# Nanobody mutations against the bacterial plasmid replication protein RepB

Target, RepB: MRLKMLKELFSAGVLRGATVIPSGNDQSAWKLMVHKLSGESVAVTVAAKPEDKIYIRLNAALMDAHRLGFRDVAVQLPEEFEREDSQRTGPLR

Starting nanobody, numbered sequentially along the chain: QVQLQESGGGLVQAGGSLRLSCAVSGITVSGNDMYWYRQAPGKQRELVAIILTDGFTGYADSAKGRFTISRDNTKNTVYLQMDNLKPEDTAVYYCNANSGGRSYWGQGTQVTVSS

Folding the sequences together gives this model.
Amino acid sequence: MRLKMLKELFSAGVLRGATVIPSGNDQSAWKLMVHKLSGESVAVTVAAKPEDKIYIRLNAALMDAHRLGFRDVAVQLPEEFEREDSQRTGPLR
Amino acid sequence: QVQLQESGGGLVQAGGSLRLSCAVSGITVSGNDMYWYRQAPGKQRELVAIILTDGFTGYADSAKGRFTISRDNTKNTVYLQMDNLKPEDTAVYYCNANSGGRSYWGQGTQVTVSS
């Protein structure tokens, strides 16, 4: 669903929350999911296309959630997750 | 084949009330989120009200407290009760549904509110 429509739904009071989820096994790409009061969830899409909007940076997905009107956003972290400025030795903890 | 047909528009004085109907065929009003939109001359089409599949309702700020969306599942019909109408409510009102990745629209019904 497009951001413009989701912003209208937010203002209409039918959205419960938003969750940023990984698009793959790592932090390389993200999706923004929006939750309706009915229990249905929809992905933010690229404009007039049915394709899910893919965010390369977590902050980009959070900025779109903020633009929609959300102030509390859940983030589902991938199994492999490290700081963007970390060394090559991954986050094997 | 999905069809939506709005009715109940007309001329009304400010402060008056009007009830719009949307007769639906080809899909169920209970199985789909149902929307009312409006478009005033020279403006973009805007959301007015929504009823979700489970019966939760939502409204644009301009409609809150004055407009009520409802449905009758046995008649497969969606309603918009409009109370305390203002000249700013003058628009063509459209019924909308999104089902199976498609967006369905009625032809619209004109509402004109005189001051």

All structures and binding outcomes here were computed from models of the interface, so they are predictions rather than measurements.

## 1. Candidate T53I

The CDR2 mutation T53I left predicted affinity essentially unchanged, and the starting nanobody remained the best design so far. Binder T53 had only grazed target S38, and the isoleucine made equally marginal contact with target E40. Exchanging a hydroxyl for more hydrocarbon probably mattered little because neither side chain was closely engaged.

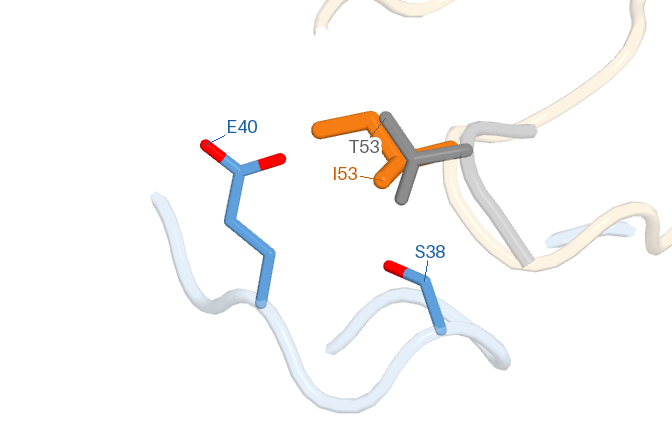
T53I beside target S38 and E40, with the old side chain in gray, the new one in orange and target residues in blue. Only one of the repeated predictions is pictured each time, with dashes for its possible hydrogen bonds; the text follows the consensus of the predictions, so the two can differ.

## 2. Candidate Y35H/L52F/T53S/F56Y

With Y35H/L52F/T53S/F56Y, predicted affinity decreased sharply, and the mutations were dropped. In the starting binder, Y35 of CDR1 lay against target M5, while in CDR2, L52 nestled among target V14, L37 and S38 and F56 rested on target L37. The candidate had no reliable bound structure. More polar rings at binder positions 35 and 56, or extra bulk at 52, could each have disturbed this largely nonpolar packing.

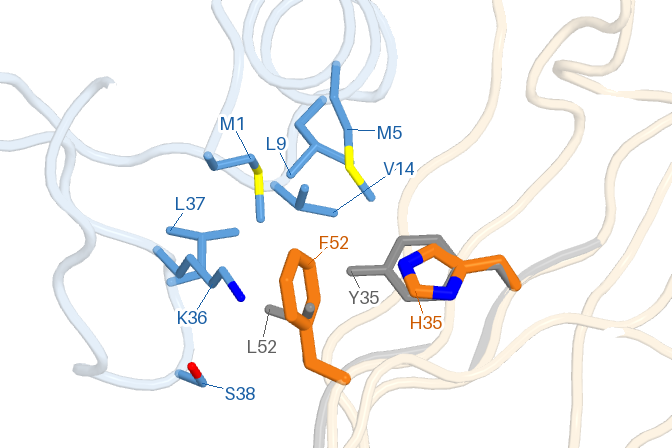
L52F and Y35H, overlaid on the earlier pose, with target M5, V14, L37 and S38.

## 3. Candidate Y35H/F56Y/G58F/Y59W

Y35H/F56Y/G58F/Y59W came out far behind the starting design in the prediction and was discarded. The model could not place it with confidence. Binder G58 had sat lightly against target A12 and V14, next to a hydrogen bond between the backbones of binder Y59 and target A12. A phenyl ring may not have fitted where the chains ran so close, although the other three mutations could also have contributed.

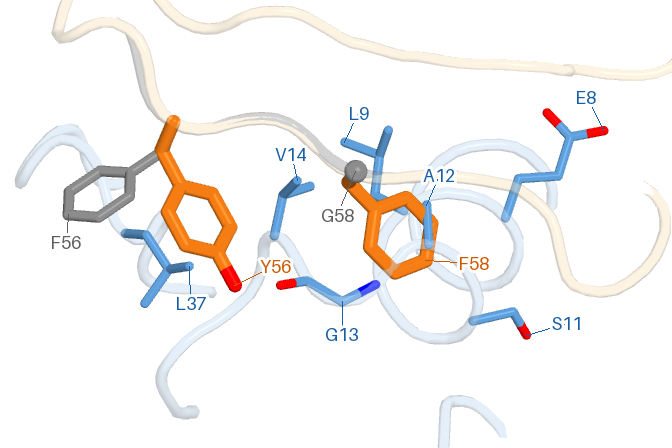
G58F and F56Y, overlaid on the earlier pose, with target A12, V14 and L37.

## 4. Candidate D33Y

On its own, D33Y in CDR1 was expected to reduce affinity greatly, so the aspartate stayed. Binder D33 had formed a salt bridge with K36 on a target strand, despite the like charge of target E40 nearby. Tyrosine removed both the attraction and the repulsion, and no convincing complex emerged. The salt bridge appeared to outweigh the unfavorable neighbor, though the ring's size was another possible cause.

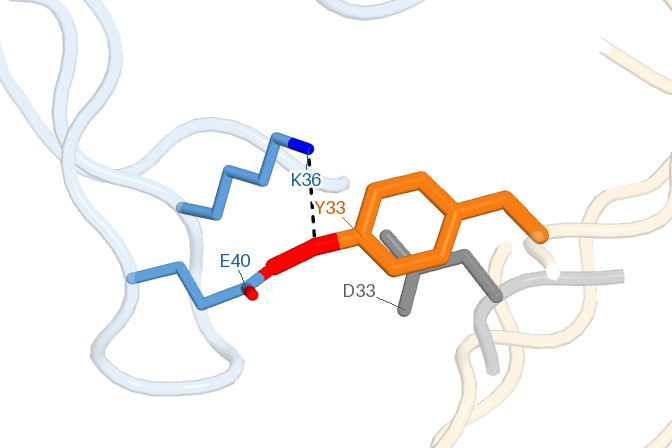
D33Y with target K36 and E40.

## 5. Candidate N96F

Predicted affinity increased with the CDR3 mutation N96F, and this candidate became the best design so far. Binder N96 had made no consistent contact with RepB, whereas phenylalanine reached M5 on a target helix. Binder I50 also gained contact with target L9. Methionine's flexible, sulfur-containing side chain sits well against aromatic rings, so better coverage of this hydrophobic patch was a plausible source of the gain.

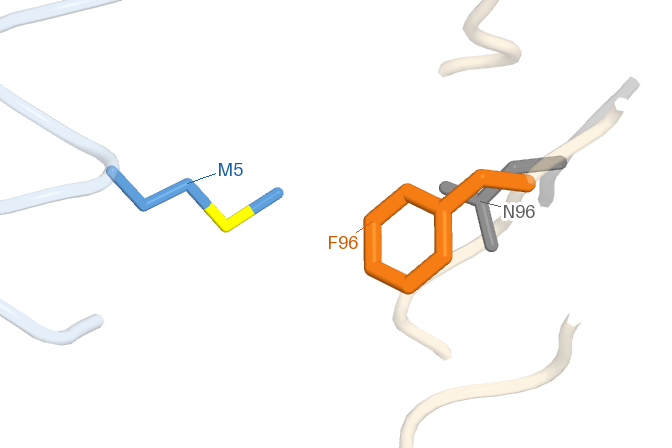
N96F with target M5.

## 6. Candidate Y35G/I50G/G58V

Y35G/I50G/G58V fell far behind the N96F design in the prediction and was not kept. The two new glycines stripped away the binder side chains that had covered target M5, L9 and V14, while valine added bulk near target A12 and V14. The binding mode became uncertain. Lost packing and new crowding were both reasonable explanations, and this combination could not separate them.

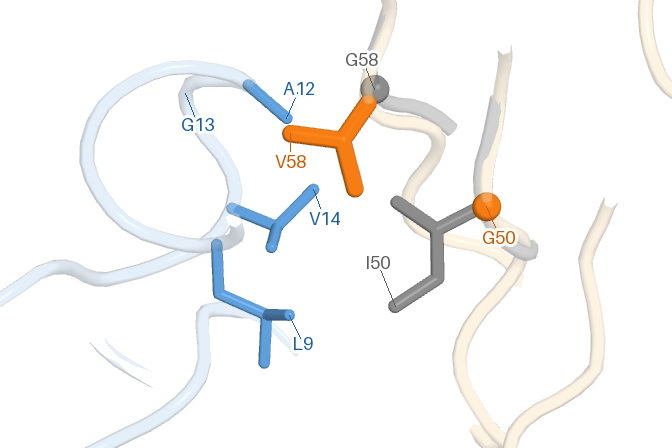
G58V and I50G, overlaid on the earlier pose, with target L9, A12 and V14.

## 7. Candidate D54V/G58Y/Y59W/F96D

A large decrease in predicted affinity followed D54V/G58Y/Y59W/F96D, leaving N96F as the best design so far. No dependable pose was found. Binder D54 had lain against target S38, and F96 against target M5. The mutations put a nonpolar group by the serine, a charge by the methionine and larger rings near target A12, any of which might have been a poor match.

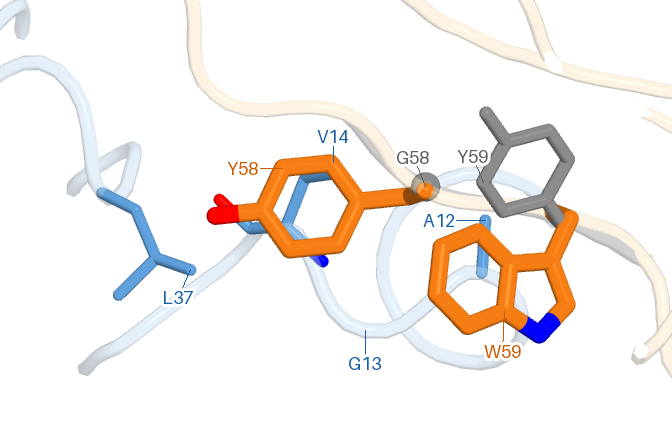
G58Y and Y59W, overlaid on the earlier pose, with target A12, V14 and L37.

## 8. Candidate Y35R/F96T/N98R

Y35R/F96T/N98R was expected to reduce affinity substantially and was set aside. Binder Y35 and F96 had both pressed against target M5, while N98 in CDR3 had no stable partner. The candidate lost both rings and could not be positioned reliably. Its two arginines may also have been unwelcome near the target's N-terminus, where R2 and K4 already carried positive charge.

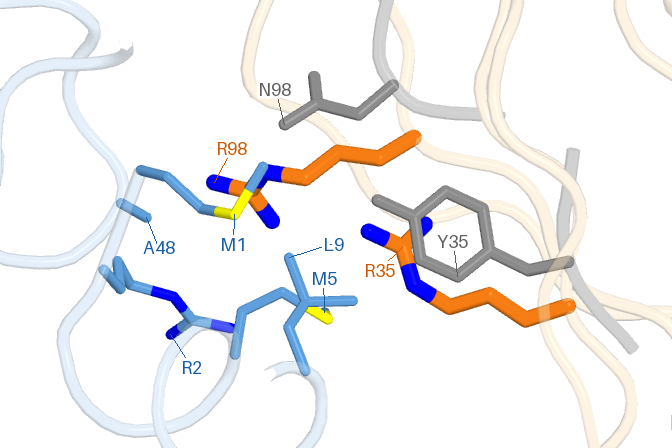
Y35R and N98R with target M1, R2, M5 and L9.

## 9. Candidate Y59T

Y59T came out level with the N96F design in the prediction and was not carried forward. The backbone hydrogen bond from binder Y59 to target A12 gave way to glancing contacts between the threonine and target S11 and A12. Neither that bond nor the tyrosine ring therefore seemed essential.

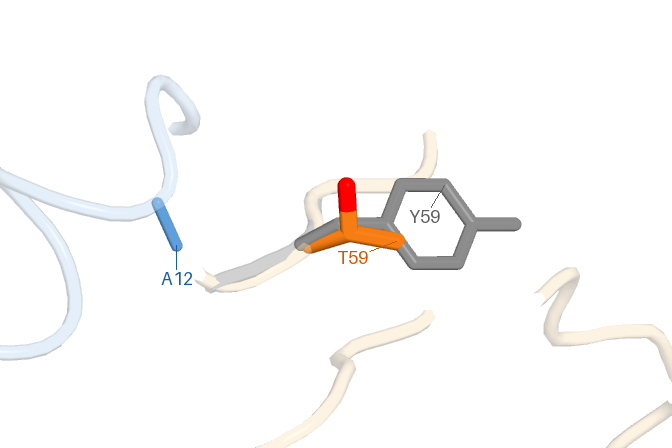
Y59T with target A12.

## 10. Candidate L52F

With L52F as the only mutation, predicted affinity decreased steeply, and leucine was retained. Binder L52 had fitted among target loop residues V14, L37 and S38, but the phenylalanine variant yielded no trustworthy complex. Both side chains are hydrophobic, which suggested that this site was selective for size and shape. This mutation alone could have accounted for the result of candidate 2.

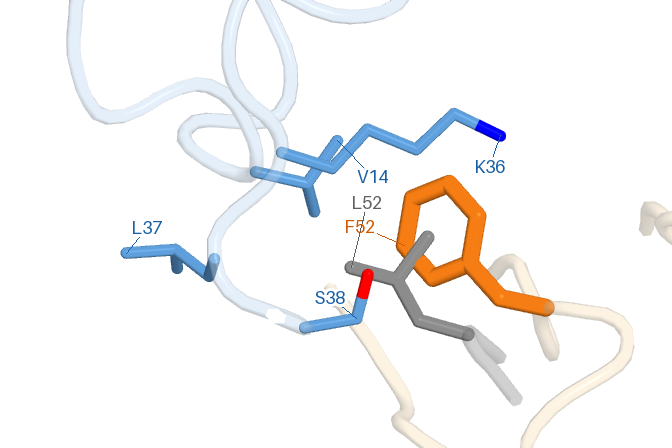
L52F with target V14, K36, L37 and S38.

## 11. Candidate Y35F/L52I/G58Q/Y59I

In the prediction, Y35F/L52I/G58Q/Y59I came out well behind the best design so far, and it was abandoned. Its placement on RepB was unresolved. Y35F removed only a hydroxyl from the binder ring touching target M5, but L52I moved a branch point within the closely fitted site by target V14 and L37. G58Q and Y59I altered the stretch facing target A12. No single cause could be assigned.

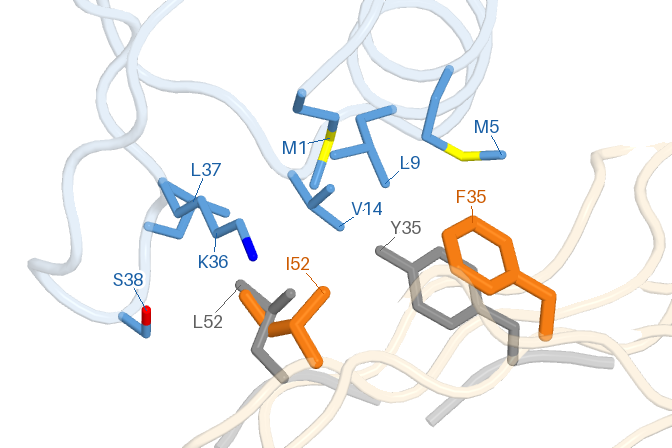
L52I and Y35F with target M5, V14, L37 and S38.

## 12. Candidate L52D

The single mutation L52D was expected to reduce affinity severely and was rejected. Leucine's contacts with target V14, L37 and S38 were replaced by no well-defined interface. Aspartate is branched like leucine, but burying its charge against nonpolar side chains would be costly, and the proximity of target K36 evidently did not compensate. Together with L52F, this pointed to a need for both hydrophobicity and fit.

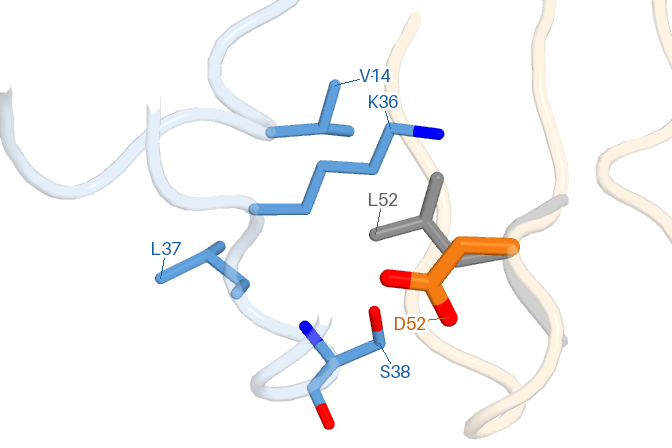
L52D, overlaid on the earlier pose, with target V14, K36, L37 and S38.

## 13. Candidate L52V/G58T/Y59G

Predicted affinity decreased markedly for L52V/G58T/Y59G, so the N96F design still stood. The model did not settle on a bound arrangement. Valine may have been too short to span target V14, L37 and S38, threonine may have crowded target A12 and V14, and glycine may have loosened the binder backbone at position 59. Their separate effects remained unknown.

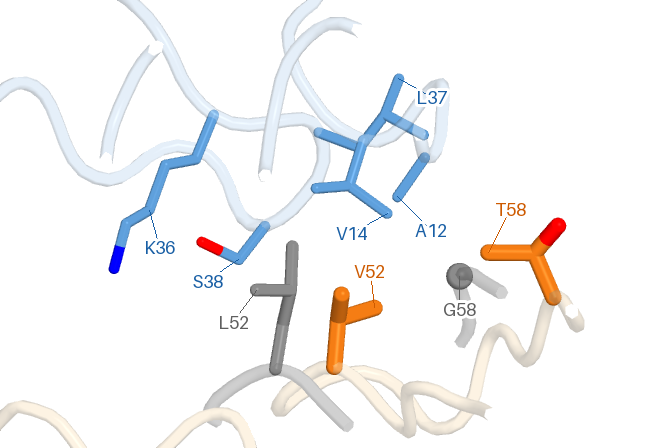
L52V and G58T with target A12, V14, L37 and S38.

## 14. Candidate D33S

D33S came out far behind in the prediction and was not adopted. Serine could not preserve the salt bridge from binder D33 to target K36, and the complex was no longer modeled with confidence. A small polar residue had now fared as poorly as a large aromatic one, making loss of the negative charge the simplest explanation for both.

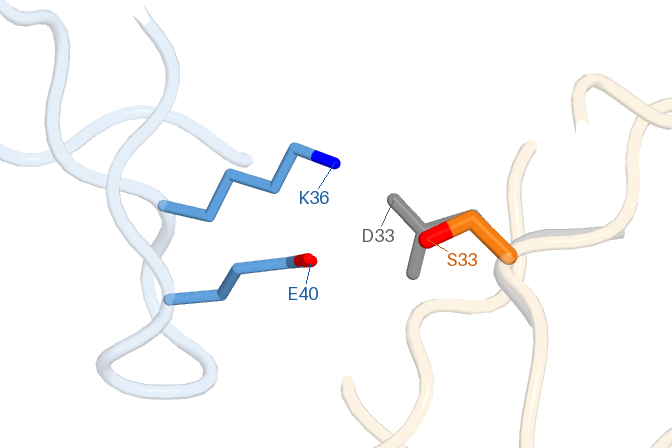
D33S, overlaid on the earlier pose, with target K36 and E40.

## 15. Candidate D54N/F56T/F96N/S103A

D54N/F56T/F96N/S103A was expected to enhance affinity and replaced N96F as the best design so far. Binder N54 stayed against target S38 and added a hydrogen bond to the backbone of target L37, in keeping with an amide's ability to donate where a carboxylate cannot. The smaller T56 still touched target L37. In CDR3, the return to N96 gave up its contact with target M5, and binder position 103 remained unengaged. The contacts pointed to CDR2 as the source of the gain, but none of the gain could be tied to one mutation.

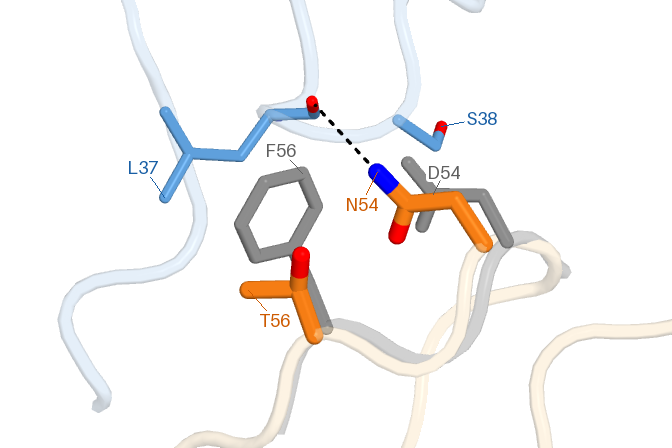
D54N and F56T with target L37 and S38.

## 16. Candidate G58L

Adding G58L to candidate 15 caused a large decrease in predicted affinity, and glycine was kept. Binder G58 had only brushed target A12 and V14, yet with leucine there was no credible pose. The light contact probably reflected a gap too narrow for a side chain, or a backbone shape that required glycine. Either reading fitted the earlier candidates with F, V, Y, Q or T at this position.

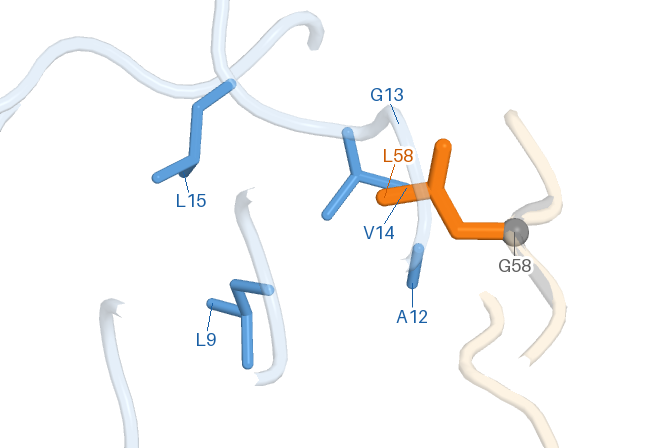
G58L, overlaid on the earlier pose, with target L9, A12, G13 and V14.

## 17. Candidate N96F/N98Y/A103E

N96F/N98Y/A103E came out ahead of candidate 15 in the prediction and became the best design so far. All three CDR3 positions went from little or no contact to engaging the target's N-terminal region. Binder F96 again covered target M5, and Y98 lay against target M1 while hydrogen bonding to its backbone. Binder E103 formed a salt bridge with target R2 and also leaned on target M5. Only N96F had been tested alone, and in a different background, so the credit could not be divided.

The rest of the interface shifted too. Binder Y35 moved from target M5 to L9, and in the framework, Y37 gained packing against target E8 and R45 a backbone hydrogen bond with target K4. The hydrogen bonds from binder N54 to target L37 and from binder Y59 to target A12 were lost.

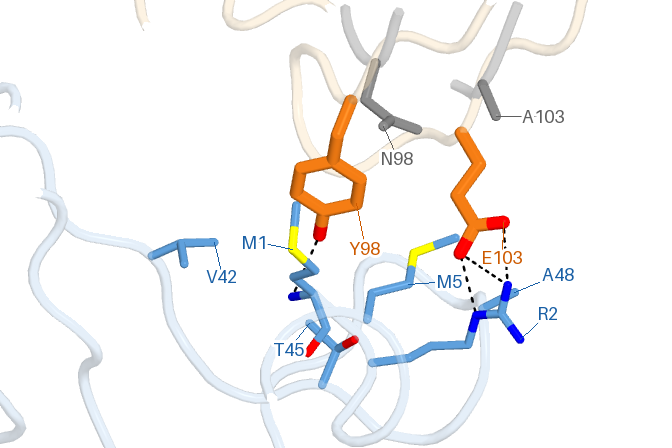
N98Y and A103E with target M1, R2 and M5.

## 18. Candidate T53I/T57W/Y98E

Predicted affinity decreased with T53I/T57W/Y98E, and candidate 17 was retained. Binder E98 scarcely reached target M1, losing the tyrosine's packing and hydrogen bond. Binder T53 had by now acquired a hydrogen bond to target E40, which isoleucine could only replace with packing, so a mutation that was neutral in candidate 1 may have cost more here. Binder W57 grazed target V14 just as threonine had. Binder N54 regained its bond to the target L37 backbone, while R45 lost its bond with target K4. The losses plausibly dominated, though their shares were unknown.

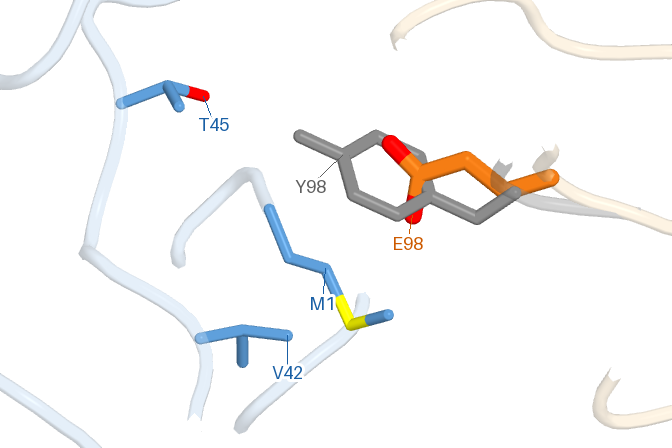
Y98E with target M1, V42 and T45.

## What the predictions favor against RepB

The best design overall was candidate 17, which differed from the start by D54N/F56T/N96F/N98Y/S103E. It came out far ahead of the starting nanobody in the prediction, with a confidently modeled interface.

Final nanobody: QVQLQESGGGLVQAGGSLRLSCAVSGITVSGNDMYWYRQAPGKQRELVAIILTNGTTGYADSAKGRFTISRDNTKNTVYLQMDNLKPEDTAVYYCFAYSGGREYWGQGTQVTVSS

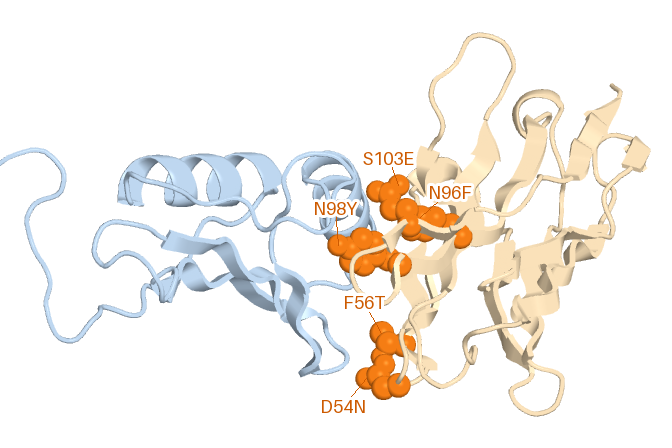
The final complex, with the target in pale blue, the binder in pale orange and side chains that differ from the start as orange spheres.

The predictions most clearly favored preserving three binder residues: the negatively charged D33 opposite target K36, L52 among target V14, K36, L37 and S38, and G58 near target A12 and V14. Neutral replacements at 33, a ring or a charge at 52, and a bulky side chain at 58 were the changes to avoid.

They also favored hydrophobic coverage of target M5 and L9, supplied by binder F96, Y35, I50 and framework W105. Beside this patch, the best design placed an aromatic hydrogen-bonding residue, Y98, at target M1 and an acidic one, E103, at target R2. It paired the small polar binder residues T53, N54 and T56 with target E40, S38 and L37, while framework Y37, R45 and L47 held target E8 and K4. Apart from F96, these preferences rested on combined mutations or modeled contacts and were less certain.

Overall, the predictions favored leaving the close-fitting core of CDR1 and CDR2 intact, keeping small polar side chains along its edge, and extending CDR3 contacts over the target's N-terminus.